# Editing a minibinder against a methyltransferase domain

The target is a methyltransferase type 11 domain-containing protein from Burkholderiales.

Target sequence: MAIDTLCADLADWAPPAASVDAVVLVFVHLRPALRTLVHQRLARALVPGGWLLIEAFHPEQLGRPSGGPKEADMLFTHELLRADFAGLLDEVVAWQGEVQLDEGPGHQGAGVVTRWLGRPPT

Starting binder: QKKKKKKKKKGEEEEEEEEALRRLRRYRRRAEAVLRSMKDPEITYEMQQLMKSRRVVFVLPAGDDGGQVILVSKFKDKDEEEEEEEEEEEEEKQ

A model of the two together, with the target as the first chain:
Amino acid sequence: MAIDTLCADLADWAPPAASVDAVVLVFVHLRPALRTLVHQRLARALVPGGWLLIEAFHPEQLGRPSGGPKEADMLFTHELLRADFAGLLDEVVAWQGEVQLDEGPGHQGAGVVTRWLGRPPT
Amino acid sequence: QKKKKKKKKKGEEEEEEEEALRRLRRYRRRAEAVLRSMKDPEITYEMQQLMKSRRVVFVLPAGDDGGQVILVSKFKDKDEEEEEEEEEEEEEKQ
């Protein structure tokens, strides 16, 4: 299996349109205007039949020691994701809940997350 | 006659590639666990299999500085994919 790694500013980078089978976002929290732009660019990068998966902190995470943004508008709800992806992805599954985070430094202990799976319309 | 692919010191290049592969495997496992946690009949075996050998973009948090680390799993052509599968099977047989 081959892999590429890069460090990029999402304001300035996206994969080409219709170039990837799946996109996975893991605890990527951005200011609202940039978040919407990035989400839409990543959605457009999917081929037909592709999918996009998000895991990020839910607003109930605020104040928990397991990490995450301190500002509520950088946290994720299903309504926010439905708005960002309107016309680009259909929601397949939406889930939220408390999970045990054990993902290395900065992400340990109980946390409240939002999980979301979407696909381009058929 | 292929362009030179080894510009770095051997040990340094091997260490960087091994770390990237460890991260990719970790985040593939997490993505699979996230999919399973949702326990929804619309999540199909085919979706789960795309994670293993297809072009997948993982967008991850970079430390505290605001940049993001992006891991891209790439398709292999048929010949390369078949060779890699044979090697993995030999290792698993032990």
């Amino acid at each position: 299996m081959a892999i590429d790694t890069l460090c990029a500013d999402l304001a300035d980078w996206a994969p080409p349109a219709a170039s990837v089978d799946a996109v996975v976002l893991v605890f990527v929290h951005l200011r609202p205007a940039l978040r919407t732009l990035v989400h839409q660019r990543l959605a457009r990068a999917l081929v037909p039949g592709g999918w996009l998966l998000i895991e990020a902190f839910h607003p109930e995470q605020l104040g928990r020691p397991s990490g995450g943004p301190k500002e509520a508008d950088m946290l994720f709800t299903h309504e926010l994701l439905r708005a960002d992806f309107a016309g680009l992805l259909d929601e397949v599954v939406a889930w939220q809940g408390e999970v045990q985070l054990d993902e290395g430094p900065g992400h340990q202990g109980a946390g409240v997350v939002t999980r979301w799976l979407g696909r381009p319309p058929t | 006659q292929k362009k030179k692919k080894k510009k770095k010191k051997k040990g340094e290049e091997e260490e960087e590639e091994e770390e990237a592969l460890r991260r990719l495997r970790r985040y593939r496992r997490r993505a699979e666990a996230v999919l399973r946690s949702m326990k929804d009949p619309e999540i199909t075996y085919e979706m789960q299999q795309l994670m293993k050998s297809r072009r997948v973009v993982f967008v991850l948090p970079a430390g505290d500085d605001g940049g993001q680390v992006i891991l891209v799993s790439k398709f292999k052509d048929k010949d390369e994919e078949e060779e890699e599968e044979e090697e993995e099977e030999e290792e698993e047989k032990q």

Every structure and binding effect here is predicted, not measured.

## Trial 1

Do V57I, V69I and I70N together gain affinity? No, predicted affinity falls. Binder Ile57 reaches target Pro15, and binder Ile69 meets target Leu10 and Trp13. But polar Asn70, on the binder's second strand, loses isoleucine's backbone hydrogen bonding to target Leu6 and its packing against Leu6 and Trp13. No single edit can be blamed, and the starting design remains the incumbent.

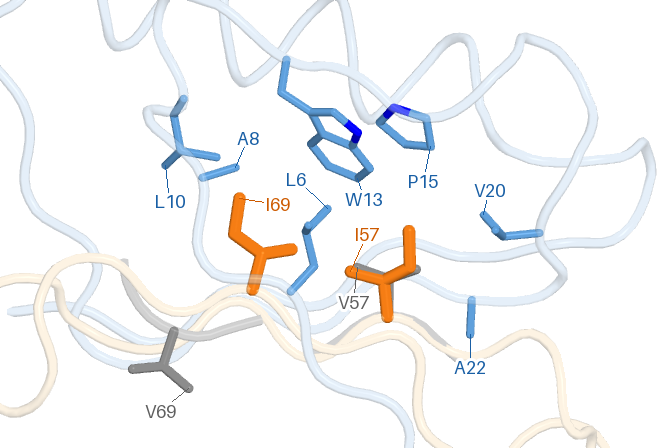
V57I and V69I near target Leu10, Trp13 and Pro15, with old side chains gray, new ones orange and target residues blue. Throughout, dashed lines are the polar contacts of just the one model drawn; the text follows the consensus of the predictions, so the two can differ.

## Trial 2

Do R30Q, R54K and F75I leave binding intact? No, they are predicted to impair it. Arg30, on the binder's first helix, forms salt bridges with target Glu55 and Glu103, which uncharged glutamine cannot replace. That is the likeliest cost, since binder Lys54 still touches target Asp21 and position 75 has no steady contact either way.

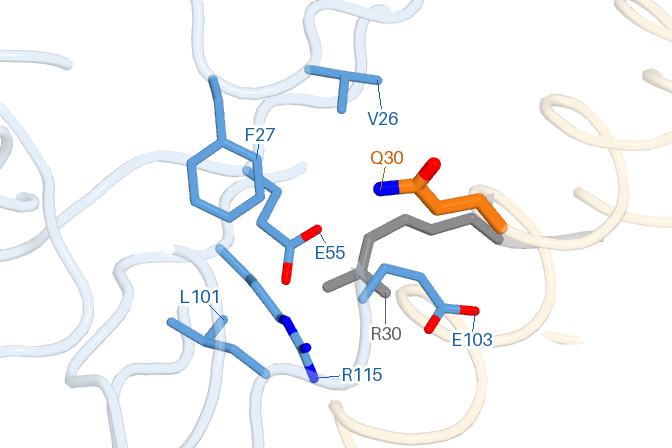
R30Q near target Glu55, Glu103 and Arg115.

## Trial 3

Does the S37W, I70S variant bind more tightly than the incumbent? No, modelled binding is weaker. Binder Trp37 trades serine's hydrogen bond to target Arg115 for packing against Arg115 and Trp95. Small, polar Ser70 only grazes target Leu6. Either edit could be responsible.

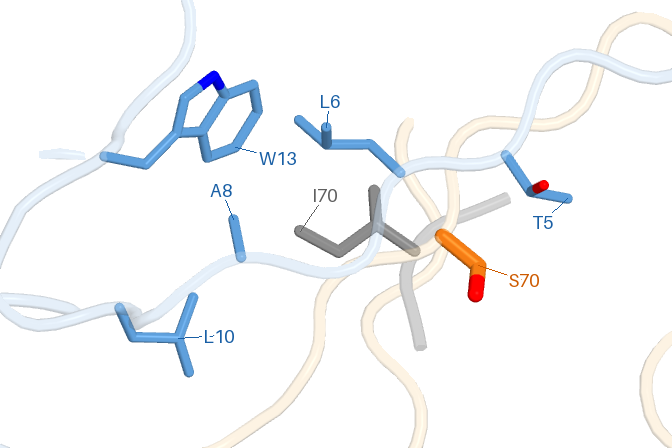
I70S near target Leu6 and Trp13.

## Trial 4

Is L60G with I70N beneficial, detrimental or neutral? Neutral, by prediction, so the incumbent stands. Binder Gly60 gives up leucine's packing against target Val26, and Asn70 again loses its hold on target Leu6. New contacts elsewhere, including binder Ser53 with target Asp21, may compensate. Losing Ile70 is evidently not always costly.

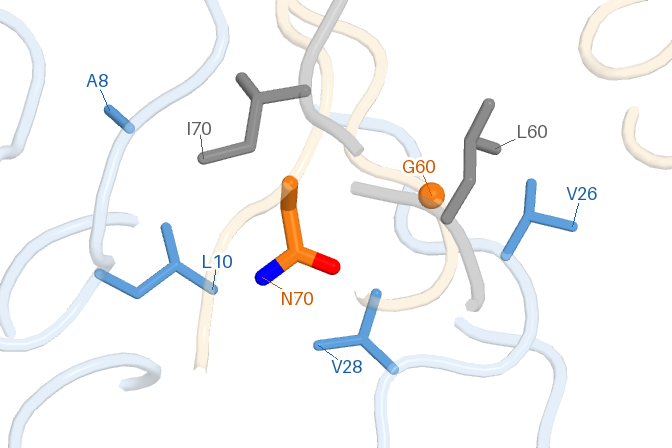
I70N and L60G near target Leu10 and Val26, with the old binder overlaid on the new pose.

## Trial 5

Do M38F, V59I and G67F raise affinity? Yes, predicted affinity improves, making this the incumbent. Phe38, on the binder's first helix, keeps methionine's contacts and adds target Trp95 and Leu117. Ile59, on the first strand, extends to target Leu42. Phe67 supplies a ring where glycine had no side chain, meeting target Leu10, Val28 and Leu30, while its backbone bonds to Ala8. Fuller hydrophobic burial probably helps, though the credit cannot be divided.

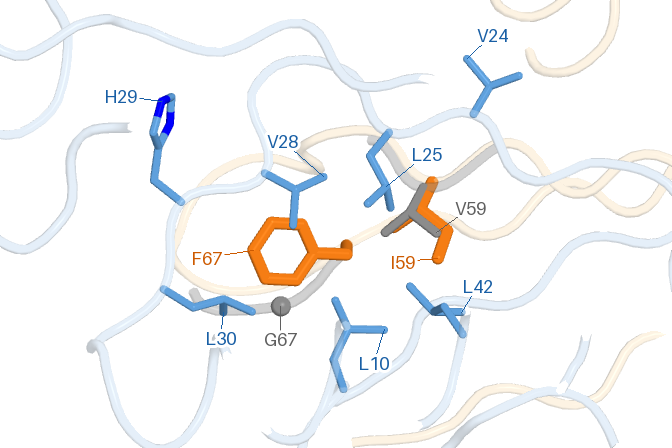
V59I and G67F among target Leu10, Val28, Leu30 and Leu42.

## Trial 6

Does G66R leave binding intact? Yes, predicted binding is essentially untouched. Binder Gly66 only brushes target Ala8, whereas arginine lies against target Cys7 and hydrogen-bonds to its backbone. These contacts bring no clear benefit, and the edit is not kept.

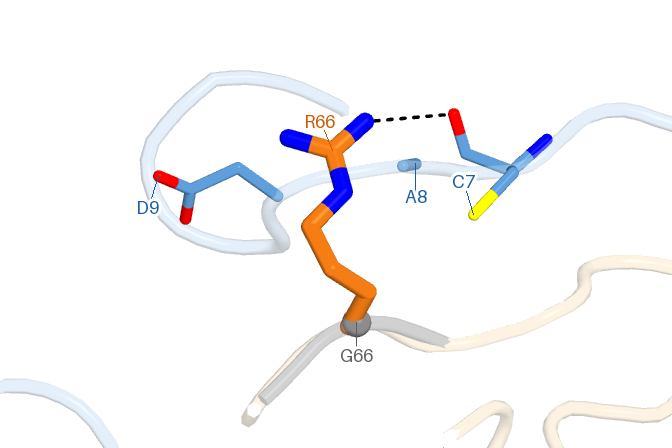
G66R beside target Cys7 and Ala8.

## Trial 7

Does the K2V, V34W, S37W variant bind more tightly? No, computed binding is weaker. Binder Val2 finds target Leu6 and Trp13, but Trp34 loses valine's contact with target Glu55, and Trp37 loses the hydrogen bond to target Arg115. Binder Phe38 also parts from target Leu53 and Arg115, suggesting that the tryptophans crowd this helix face.

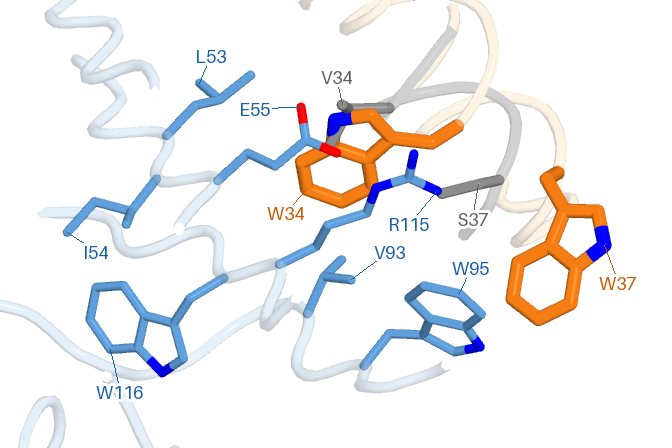
V34W and S37W near target Leu53, Trp95 and Arg115.

## Trial 8

Does L71T help, hurt or change little? It changes little in the prediction and is set aside. Binder Thr71 loses leucine's packing against target Asp4 but retains the backbone hydrogen bond, so strand pairing may matter more here than the side chain.

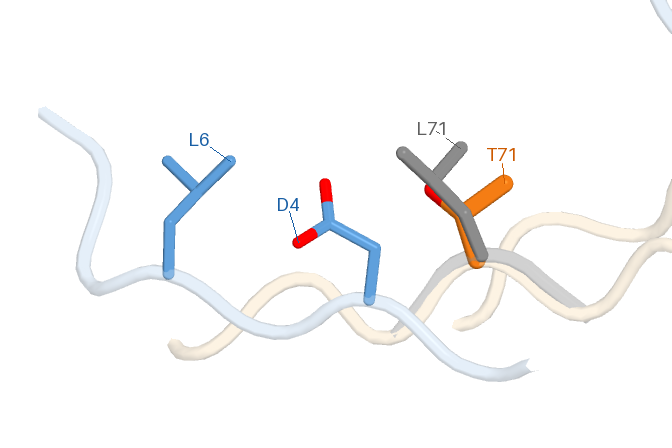
L71T near target Asp4 and Leu6.

## Trial 9

Is Y27V with F75Y a gain in affinity? Yes, predicted affinity improves, and both edits join the incumbent. On the binder's helix, the smaller Val27 still contacts target Val26, while loop residue Tyr75 just grazes target Met1. Elsewhere, binder Ser37 settles against target Arg115 and binder Leu71 against target Trp13. The edited residues' own contacts do not explain the gain.

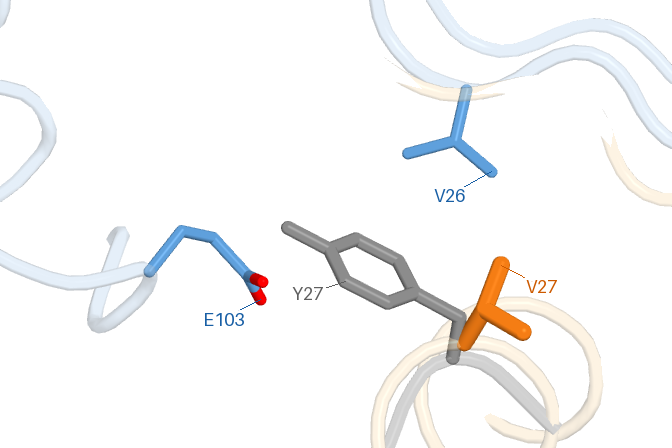
Y27V near target Val26 and Glu103.

## Trial 10

Does binding survive F38I, L71I and V72I intact? No, it is predicted to be far weaker. Of binder Phe38's broad patch, including target Leu53, Trp95 and Leu117, isoleucine keeps only Val93. Binder Ser37 also loses target Arg115. The second strand slips, with Ile72 replacing position 71 as backbone partner to target Asp4. Both the missing ring and the slippage could contribute.

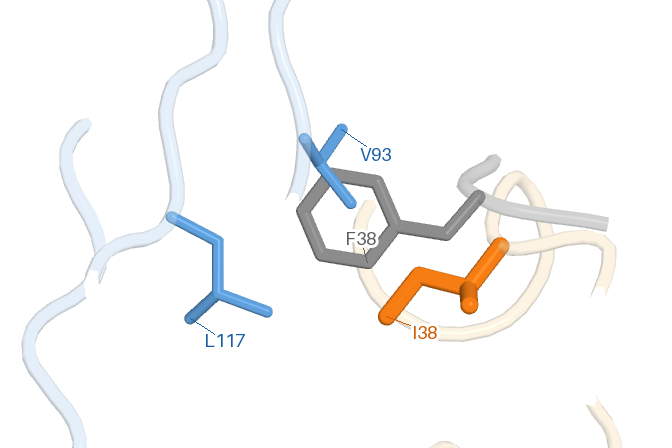
F38I near target Val93 and Leu117, with the old binder overlaid on the new pose.

## Trial 11

Does the V57W, K76F variant outbind the incumbent? No, predicted binding is weaker. Binder Trp57 keeps its strand pairing and adds target Trp13 and Pro15, but binder Leu71 loses its packing against target Trp13 and Asp4. Position 76 makes no steady contact before or after. The large ring may gain its contacts at Leu71's expense.

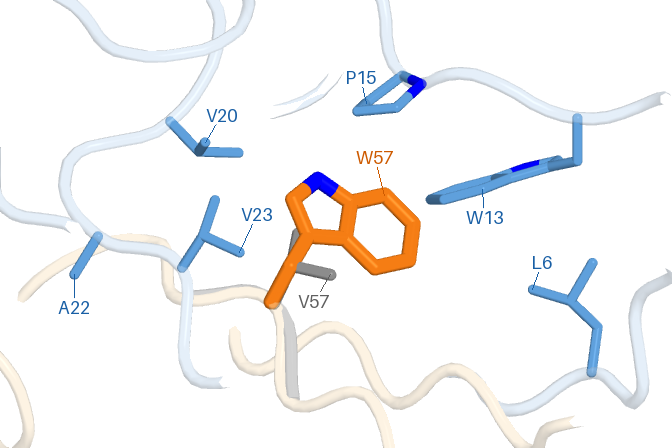
V57W near target Trp13, Pro15 and Val20.

## Trial 12

Is R26F beneficial, detrimental or neutral? It is computed to be neutral and is not adopted. In the incumbent, binder Arg26 hardly reaches target Glu103, so there is probably little to lose. Phenylalanine rests against that glutamate, but a nonpolar ring offers little to a charged partner.

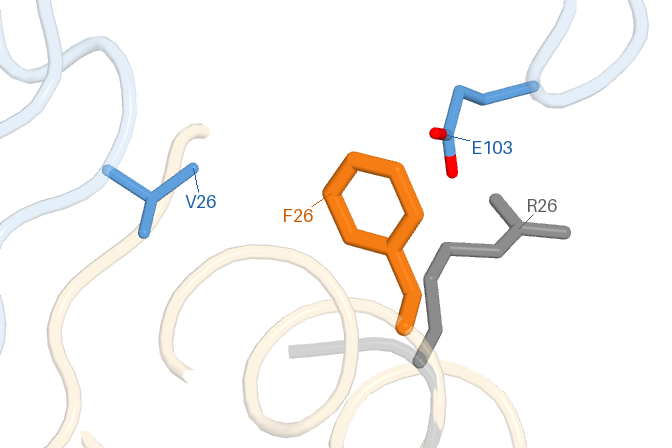
R26F near target Val26 and Glu103.

## Trial 13

Do V69I and K74G increase affinity? No, predicted affinity is about the same, and neither is kept. Binder Ile69 reproduces valine's backbone bond to target Leu6 and its packing against Leu6 and Trp13. Gly74 surrenders only a faint contact with target Met1.

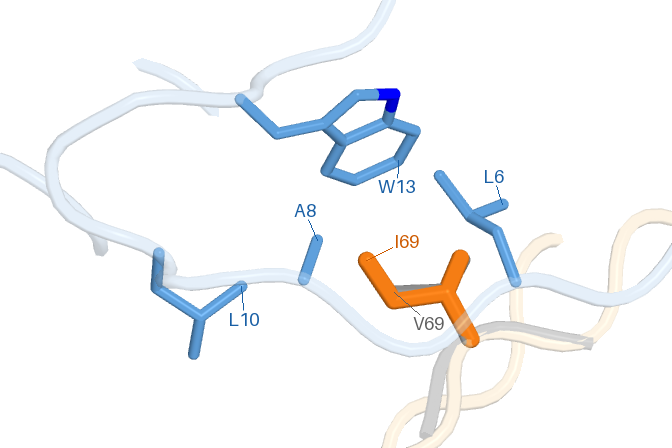
V69I near target Leu6 and Trp13.

## Trial 14

Does P61L preserve binding? No, it impairs modelled binding. Pro61, on the binder's first strand, sits against target Phe27, whereas leucine contacts Val28 instead. Nearby, binder Ile59 loses its backbone bond to target Val26. Proline's rigidity may help hold this stretch in position for pairing.

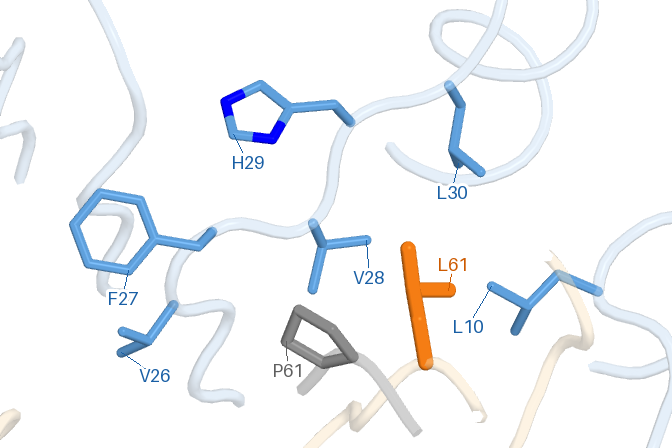
P61L near target Val26, Phe27 and Val28.

## Trial 15

Does the V34I variant bind more tightly? No, predicted binding is essentially unchanged, so valine stays. Binder Ile34 meets the same target residues, Leu53, Glu55 and Arg115. The site seems to accept an extra methylene without rewarding it.

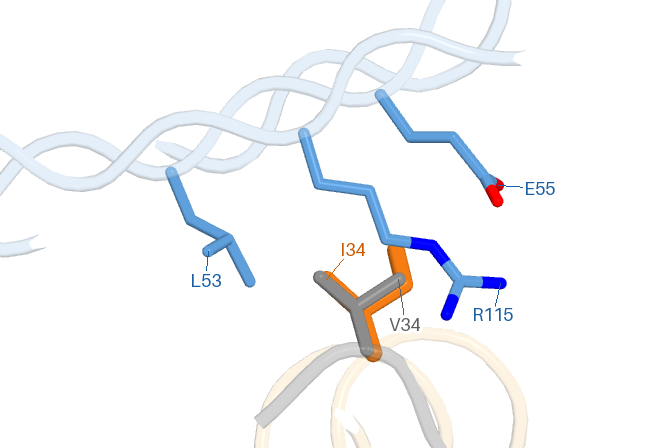
V34I near target Leu53, Glu55 and Arg115.

## Trial 16

On the present incumbent, is G66R beneficial, detrimental or neutral? Beneficial, by prediction, and it is kept. Binder Gly66 has no steady contact, while arginine lies against target Cys7. The same edit was neutral in trial 6, before Y27V and F75Y, and the contacts do not explain the difference.

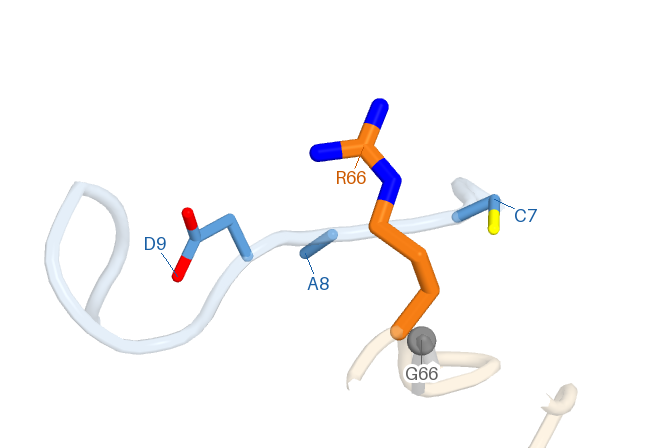
G66R beside target Cys7, Ala8 and Asp9.

## What the target wants

The best design carries Y27V, M38F, V59I, G66R, G67F and F75Y, and is predicted to bind far better than the start, with a confidently modelled interface.

Final binder: QKKKKKKKKKGEEEEEEEEALRRLRRVRRRAEAVLRSFKDPEITYEMQQLMKSRRVVFILPAGDDRFQVILVSKYKDKDEEEEEEEEEEEEEKQ

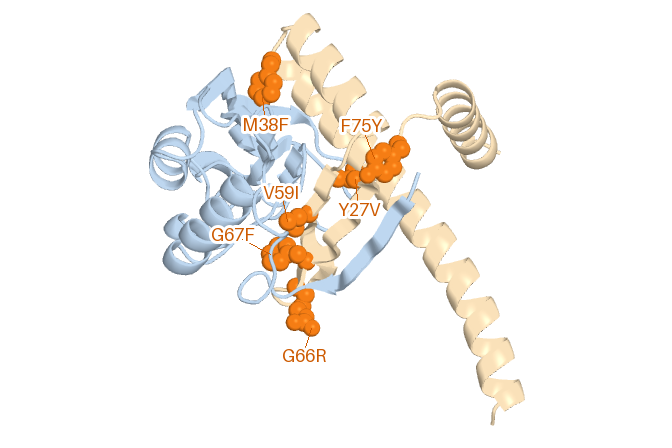
The final complex, with the target pale blue, the binder pale orange and side chains changed from the start as orange spheres.

The predictions favor backbone pairing along two target strands: binder residues 55, 57 and 59 with target Asp21 through Val26, and binder residues 67, 69, 71 and 73 with target Ala8 back to Ala2. Hydrophobic Ile59 and aromatic Phe67 suit the patch around target Leu10 and Val28, with rigid Pro61 against target Phe27. Binder position 69 takes valine or isoleucine, and arginine at 66 can help.

On the binder's helix, they favor a positive charge at 30 for target Glu55 and Glu103, valine or isoleucine at 34, a small hydrogen-bonding residue at 37 for target Arg115, and an aromatic ring at 38 spanning target Leu53, Trp95 and Leu117.

They disfavor leucine at binder position 61. Less certainly, because these edits came in combinations, they disfavor tryptophan at 34, 37 or 57, glutamine at 30 and isoleucine at 38.